A surface that mixes greasy helical patches with charged loops poses a chemical problem: a binder must cover the nonpolar parts without stranding polar groups away from water. Here that surface belongs to a bacterial cyclic nucleotide-binding domain-containing protein, and the binder is a 68-residue minibinder with two helices.

Target sequence: MLMEEIELFKDLSPEFMNEVSSICREESYRKDQILFKRGDIAENLYILVEGCVSLFIRNGGSLNFTLEKPGRVFGWSSLVEPKRYTVTAECYEETKAIRIDTTRLEHVFDKHPREAYRIMKRLAGVVGQRLANCYEENVRSHAEGGKPSYG

Starting binder: MEEEIKGFQEFAKEQLKKLKKAGTARELMEILRGLLAAEDKLYEIILKEQEKEKKKKKKKKKKKKKKK

All structures and binding changes here are a computational model's predictions, not observations. Each mutant is built on and compared with the reference, the best design so far, beginning with the starting binder. Binder residues go by position, while labels such as A132 always belong to the target.

## Positions 9 and 65

What happens with Q to S at position 9 and K to F at position 65? The glutamine hydrogen-bonds to the backbone of A132, and the lysine has no lasting target contact.

Predicted affinity rises, and both edits enter the reference. Serine keeps the hydrogen bond, while positions 2 and 6 gain contact with Y135 and position 5 with C134. The shorter side chain may let the first helix settle closer, though the phenylalanine, which finds no steady partner, cannot be ruled out.

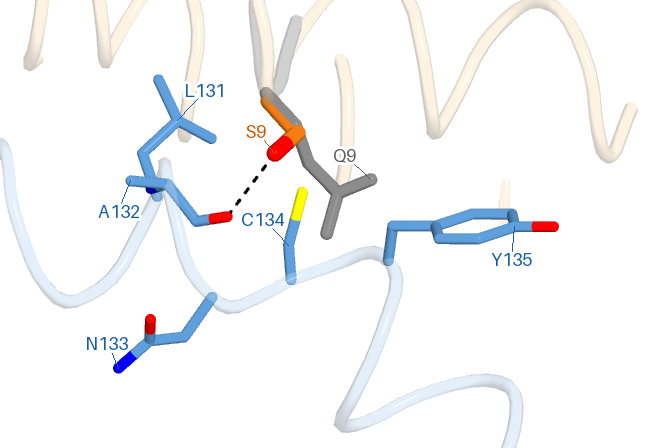
Q to S at position 9 near the target's A132 and Y135, with the old side chain gray, the new one orange and target residues blue. These views use one predicted model apiece and draw its polar contacts as dashes; a bond that most other predictions lack is treated as absent in the text.

## Position 36

How does L to K at position 36 fare? The leucine rests against W76, V80 and T86.

The calculation favors this lone edit, and it is carried forward. Lysine keeps those contacts and hydrogen-bonds to the backbone of S77, V80, P82 and R84. Its carbon chain probably stands in for leucine, while its charged tip satisfies carbonyl oxygens that leucine could not.

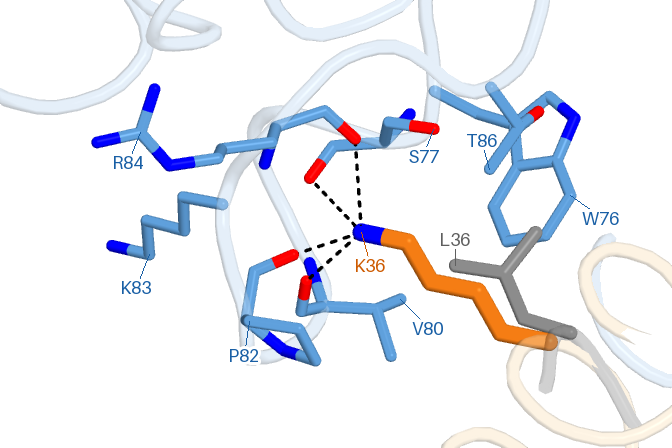
L to K at position 36, with the target's S77, V80, P82 and R84.

## Positions 25 and 68

What about A to L at position 25 with K to E at position 68? The alanine only grazes Y117, and the lysine, at the chain's end, has no steady partner.

The predicted effect is positive, so both edits stay. Leucine reaches M120, and positions 32 and 35 gain contact with V127. Extra nonpolar burial is the likelier cause, since the glutamate makes no lasting contact, but the edits are not tested apart.

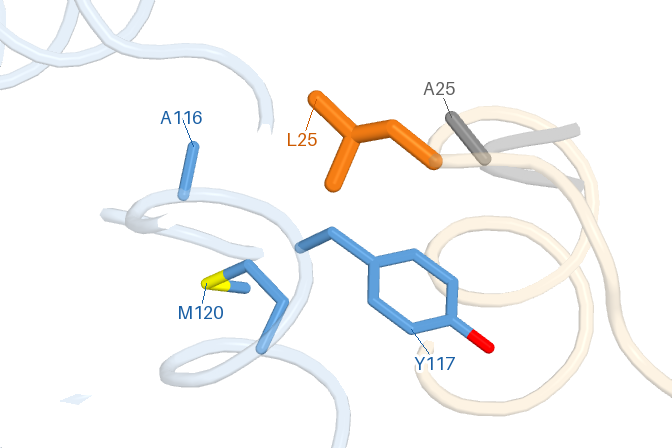
A to L at position 25, beside the target's A116, Y117 and M120.

## Positions 20, 28 and 35

What follows from K to F at position 20, L to A at position 28 and L to K at position 35? The lysine brushes K121, leucine 28 lies against Y117, M120 and K121, and leucine 35 covers V127 and G128.

This mutant is strongly disfavored by the calculation and is dropped. No reliable bound structure emerges, so its contacts are unknown. A charge forced against the nonpolar patch under position 35 is one plausible cause.

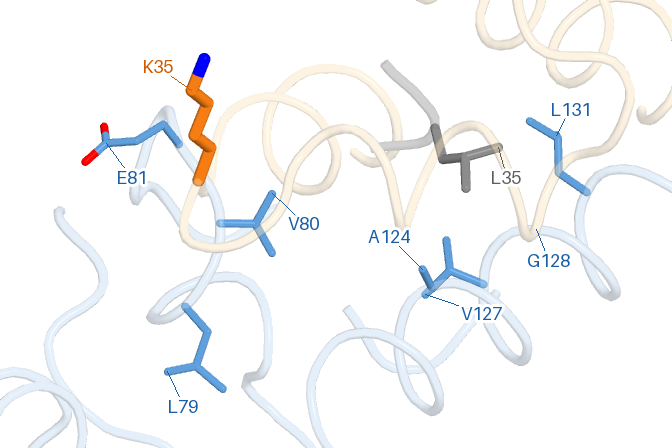
L to K at position 35, laid onto the earlier design's pose near the target's V127 and G128.

## Positions 12, 28 and 43

How does the model treat A to G at position 12, L to A at position 28 and Y to W at position 43? The alanine meets L131 and A132, the leucine meets Y117, M120 and K121, and the tyrosine touches I57 and hydrogen-bonds to the backbone of S149.

Predicted affinity rises, and all three edits join the reference. Glycine hardly touches the target, alanine 28 retains M120 and K121, and tryptophan spans I57 and L63. Positions 9 and 19 gain hydrogen bonds to Y135 and K121, respectively. Smaller residues may allow a closer fit while the larger ring covers more nonpolar surface, but no edit is isolated. Alanine 28 now looks an unlikely sole cause of the previous mutant's loss.

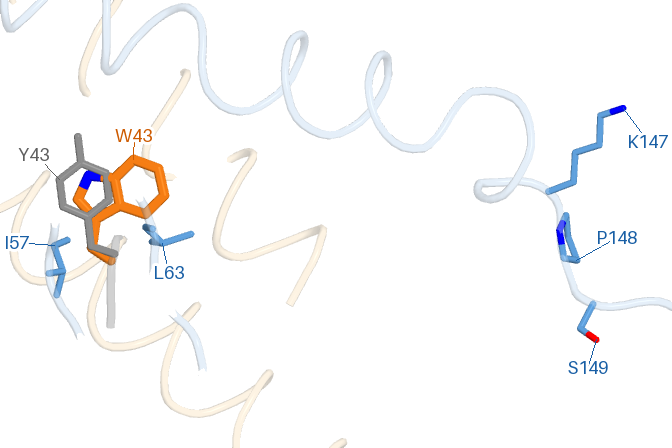
Y to W at position 43, with the target's I57, L63 and S149.

## Positions 8 and 28

What comes of F to I at position 8 and A to V at position 28? The phenylalanine skims L131 and C134, and the alanine sits against M120 and K121.

Predicted affinity hardly moves, and the reference stands. Isoleucine contacts C134 and valine adds Y117, but serine 9 loses its hydrogen bond to Y135. Gains and losses may cancel.

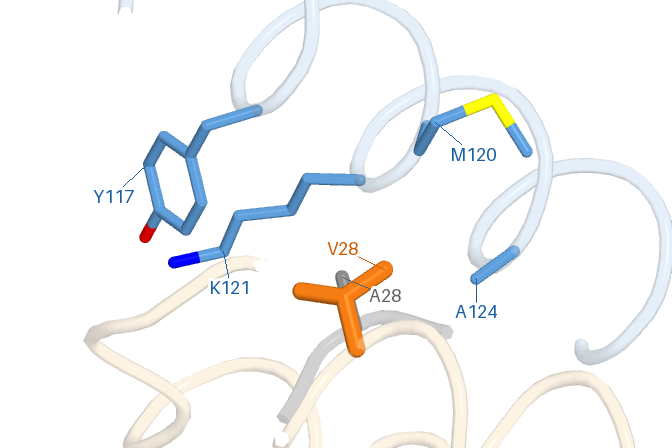
A to V at position 28, near the target's Y117, M120 and K121.

## Positions 28, 39 and 43

And if A to V at position 28 comes with E to Q at position 39 and W to Q at position 43? The alanine touches M120 and K121, the glutamate forms a salt bridge with R130, and the tryptophan covers I57 and L63.

The predicted effect is neutral, and nothing is kept. The R130 bridge goes and glutamine 43 holds only I57, while valine adds Y117 and glutamate 51 pairs with R58. Either the lost contacts matter little or the new ones compensate.

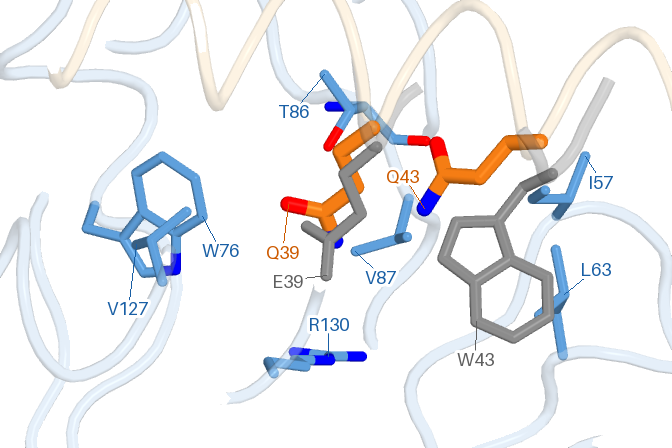
W to Q at position 43 and E to Q at position 39, with the target's I57, L63 and R130.

## Positions 25, 42 and 50

Where do L to W at position 25, L to I at position 42 and Q to V at position 50 lead? Leucine 25 contacts A116, Y117 and M120, leucine 42 contacts C134, and the glutamine just reaches L63.

Predicted affinity falls sharply, so the reference is unchanged. Tryptophan extends to E106 and F109, isoleucine keeps C134, and valine has no steady partner. Positions 9, 19 and 22 lose hydrogen bonds to Y135 or K121. The bulky ring may lever the binder out of place, although β-branched isoleucine and valine could also weaken its helix.

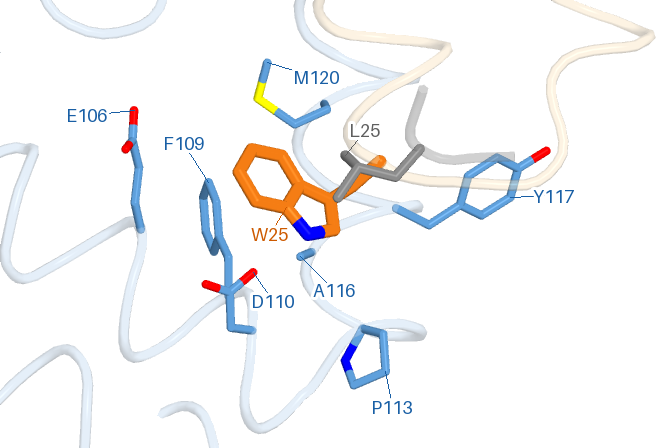
L to W at position 25, among the target's E106, F109, Y117 and M120.

## Positions 19 and 50

What is the effect of L to Y at position 19 and Q to W at position 50? The leucine lies on K121 and A124, with a backbone hydrogen bond to K121, and the glutamine grazes L63.

The calculation disfavors the pair, and it is set aside. Tyrosine adds G125 but loses that hydrogen bond, and tryptophan meets R58 and G61. Position 25 lets go of A116, position 39 of R130 and position 43 of L63, suggesting that the rings shift the binder.

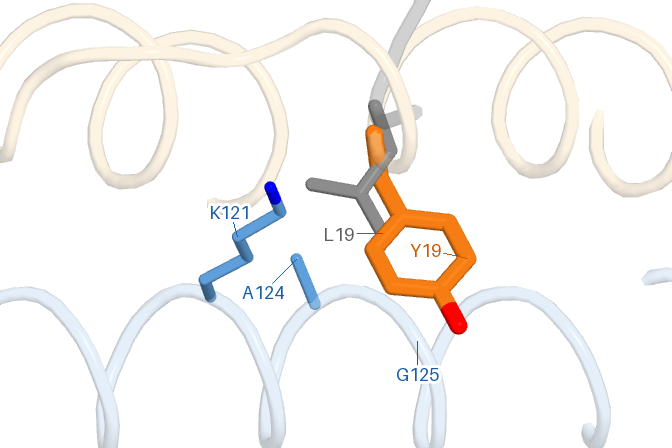
L to Y at position 19, beside the target's K121, A124 and G125.

## Positions 9 and 40

How do S to D at position 9 and D to E at position 40 play out? The serine hydrogen-bonds to the backbone of A132 and Y135, and the aspartate touches T86 and pairs with R38.

The predicted effect is negative, and neither edit is retained. Aspartate 9 bonds to the backbone of C134 and Y135 instead, glutamate 40 misses R38, and lysine 36 loses its bond to S77. Partly burying a charge at position 9 may be costly, as may breaking the salt bridge.

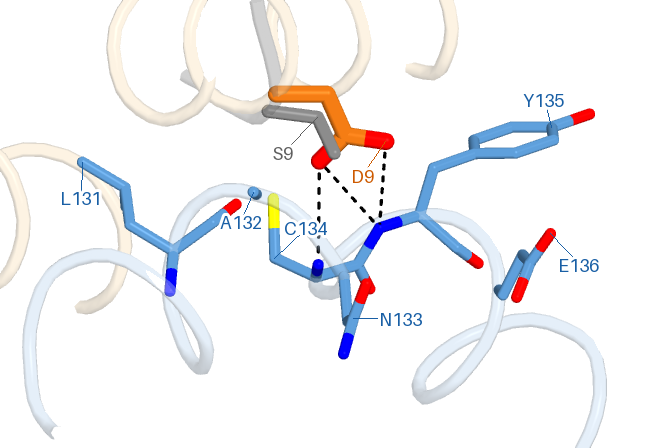
S to D at position 9, near the target's A132, C134 and Y135.

## Positions 5, 51 and 52

What about I to L at position 5, E to R at position 51 and K to R at position 52? The isoleucine contacts C134, Y135 and N138, while the other two lack steady partners.

The calculation shows no real preference, and the reference remains. Leucine keeps Y135 and N138, and only arginine 51 of the other two nears the target, beside the like charge of R58. Water may screen that repulsion.

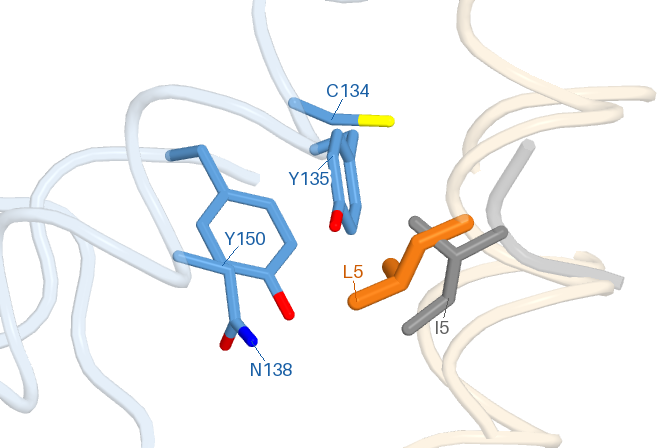
I to L at position 5, with the target's C134, Y135 and N138.

## Positions 13 and 54

What results from K to F at position 13 and K to S at position 54? Lysine 13 leans on A132, and lysine 54 skims G60 and G61.

Predicted affinity stays about level, so the edits are left behind. Phenylalanine also leans on A132, and serine makes no lasting contact. Glutamate 39 loses R130, again hinting that this bridge is dispensable.

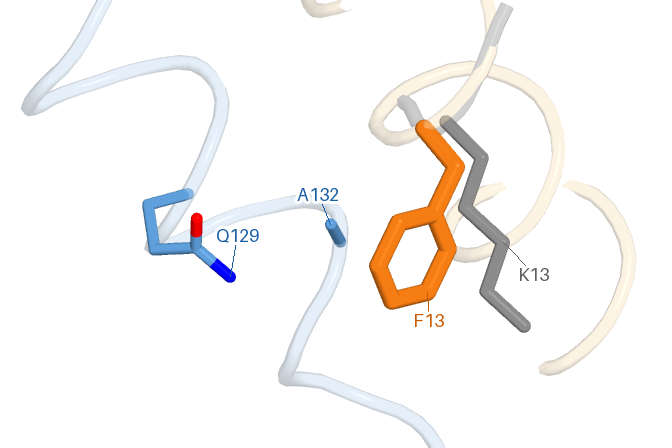
K to F at position 13, beside the target's Q129 and A132.

## Positions 22 and 25

How does a mutant with A to L at position 22 and L to S at position 25 compare? The alanine's backbone hydrogen-bonds to Y117 and K121, and the leucine covers A116, Y117 and M120.

Predicted affinity falls, and the mutant is discarded. Leucine 22 rests on Y117 but loses the K121 bond, and serine no longer reaches M120. Uncovering that methionine is a plausible cost, though either edit could be responsible.

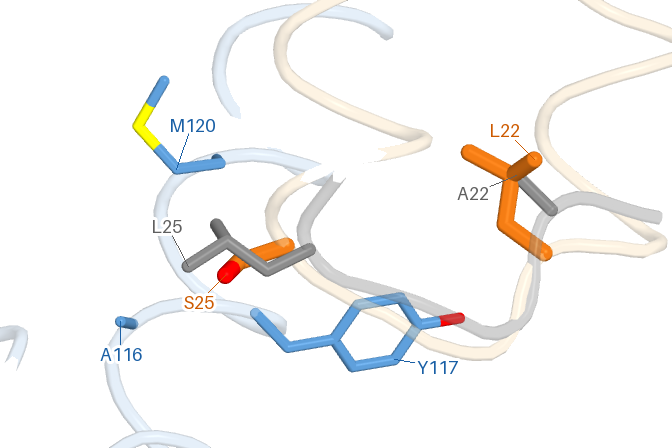
L to S at position 25 and A to L at position 22, with the target's A116, Y117 and M120.

## Positions 35 and 47

What do L to F at position 35 and L to M at position 47 do? Leucine 35 lies over A124, V127 and G128, and leucine 47 over I57 and L63.

The predicted effect is negligible, and the reference holds. Phenylalanine adds L131 and methionine adds R58, while position 28 loses M120 and position 36 its bond to S77. Both sites seem to accept other nonpolar shapes.

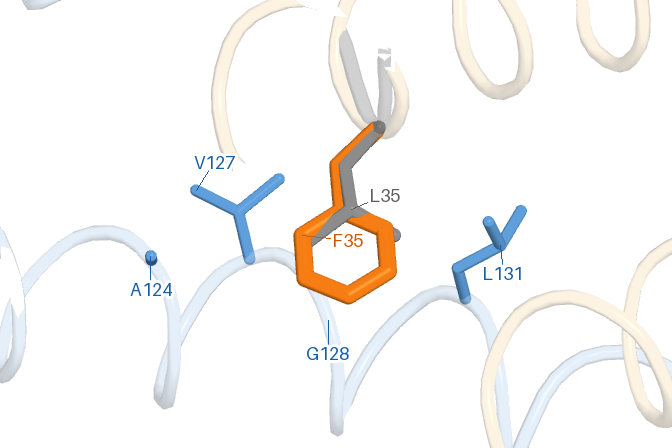
L to F at position 35, near the target's A124, V127, G128 and L131.

## Positions 13, 36 and 47

What happens with K to E at position 13, K to R at position 36 and L to E at position 47? Lysine 13 touches A132, lysine 36 bonds to the backbone of S77, V80, P82 and R84, and the leucine contacts I57 and L63.

The calculation neither favors nor disfavors this mutant, and it is not adopted. Glutamate 13 scarcely reaches A132. Arginine keeps only the R84 hydrogen bond, while glutamate 47 gains bonds to the backbone of S62 and L63. These may offset each other, or a long, positively charged side chain may suffice at position 36.

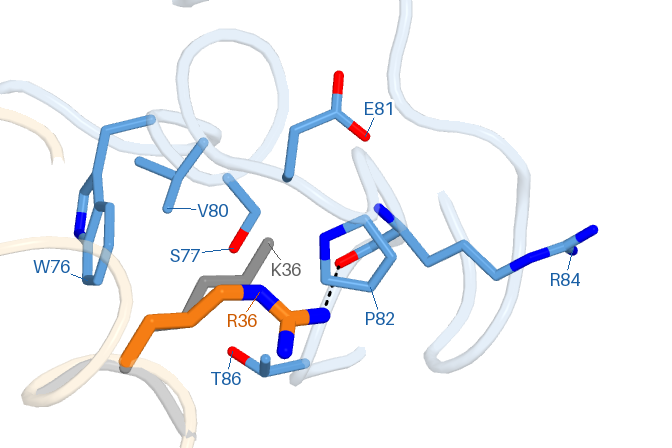
K to R at position 36, with the target's S77, V80, P82 and R84.

## Positions 12 and 39

What comes of G to L at position 12 and E to D at position 39? The glycine lightly touches G128, L131 and A132, and the glutamate pairs with R130.

The predicted effect is strongly negative, and both edits are rejected. Leucine presses on L131 and A132, aspartate trades R130 for T86 and L131, and positions 2 and 5 lose Y135 and C134, respectively. Because earlier mutants tolerate losing the R130 bridge, crowding at position 12 is the likelier cause, though a poorly placed aspartate may contribute.

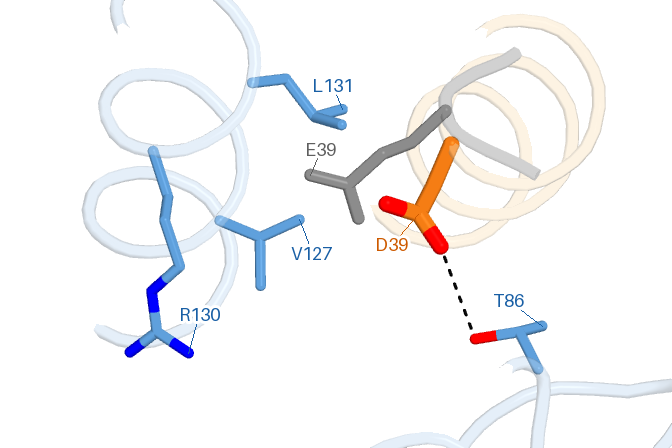
E to D at position 39, among the target's T86, R130 and L131.

## What the target asks of a binder

The best design overall is the reference formed by the edits at positions 12, 28 and 43. It also carries those kept at 9, 25, 36, 65 and 68, and its predicted affinity is far above the start's, with a confidently modelled interface.

Final binder: MEEEIKGFSEFGKEQLKKLKKAGTLREAMEILRGLKAAEDKLWEIILKEQEKEKKKKKKKKKKKFKKE

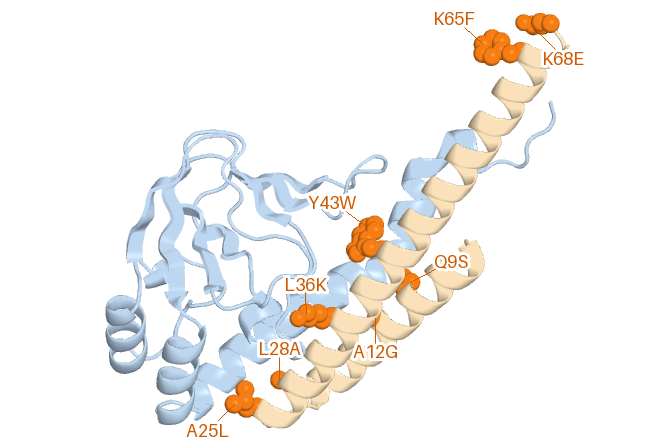
The final complex, with the target pale blue, the binder pale orange and side chains that differ from the start as orange spheres.

The predictions favor a nonpolar face, formed by positions 16, 19, 25, 28, 29, 32 and 35, against the target helix from A116 to Q129. Leucine suits position 25, and alanine or valine is enough at 28. The best-supported edit is lysine at position 36, donating hydrogen bonds to the backbone from S77 to R84. Small residues are favored at 9 and 12, with a neutral hydrogen-bonding group at 9. Tryptophan at 43 covers I57 and L63, though it appears replaceable, and aspartate at 40 pairs with R38.

What to avoid is less certain, because those edits come in groups: bulk at 12, 19 and 22, tryptophan or serine at 25, charge at 9 or 35, aspartate at 39 and glutamate at 40. Added contacts often bring no predicted gain when existing ones are disturbed.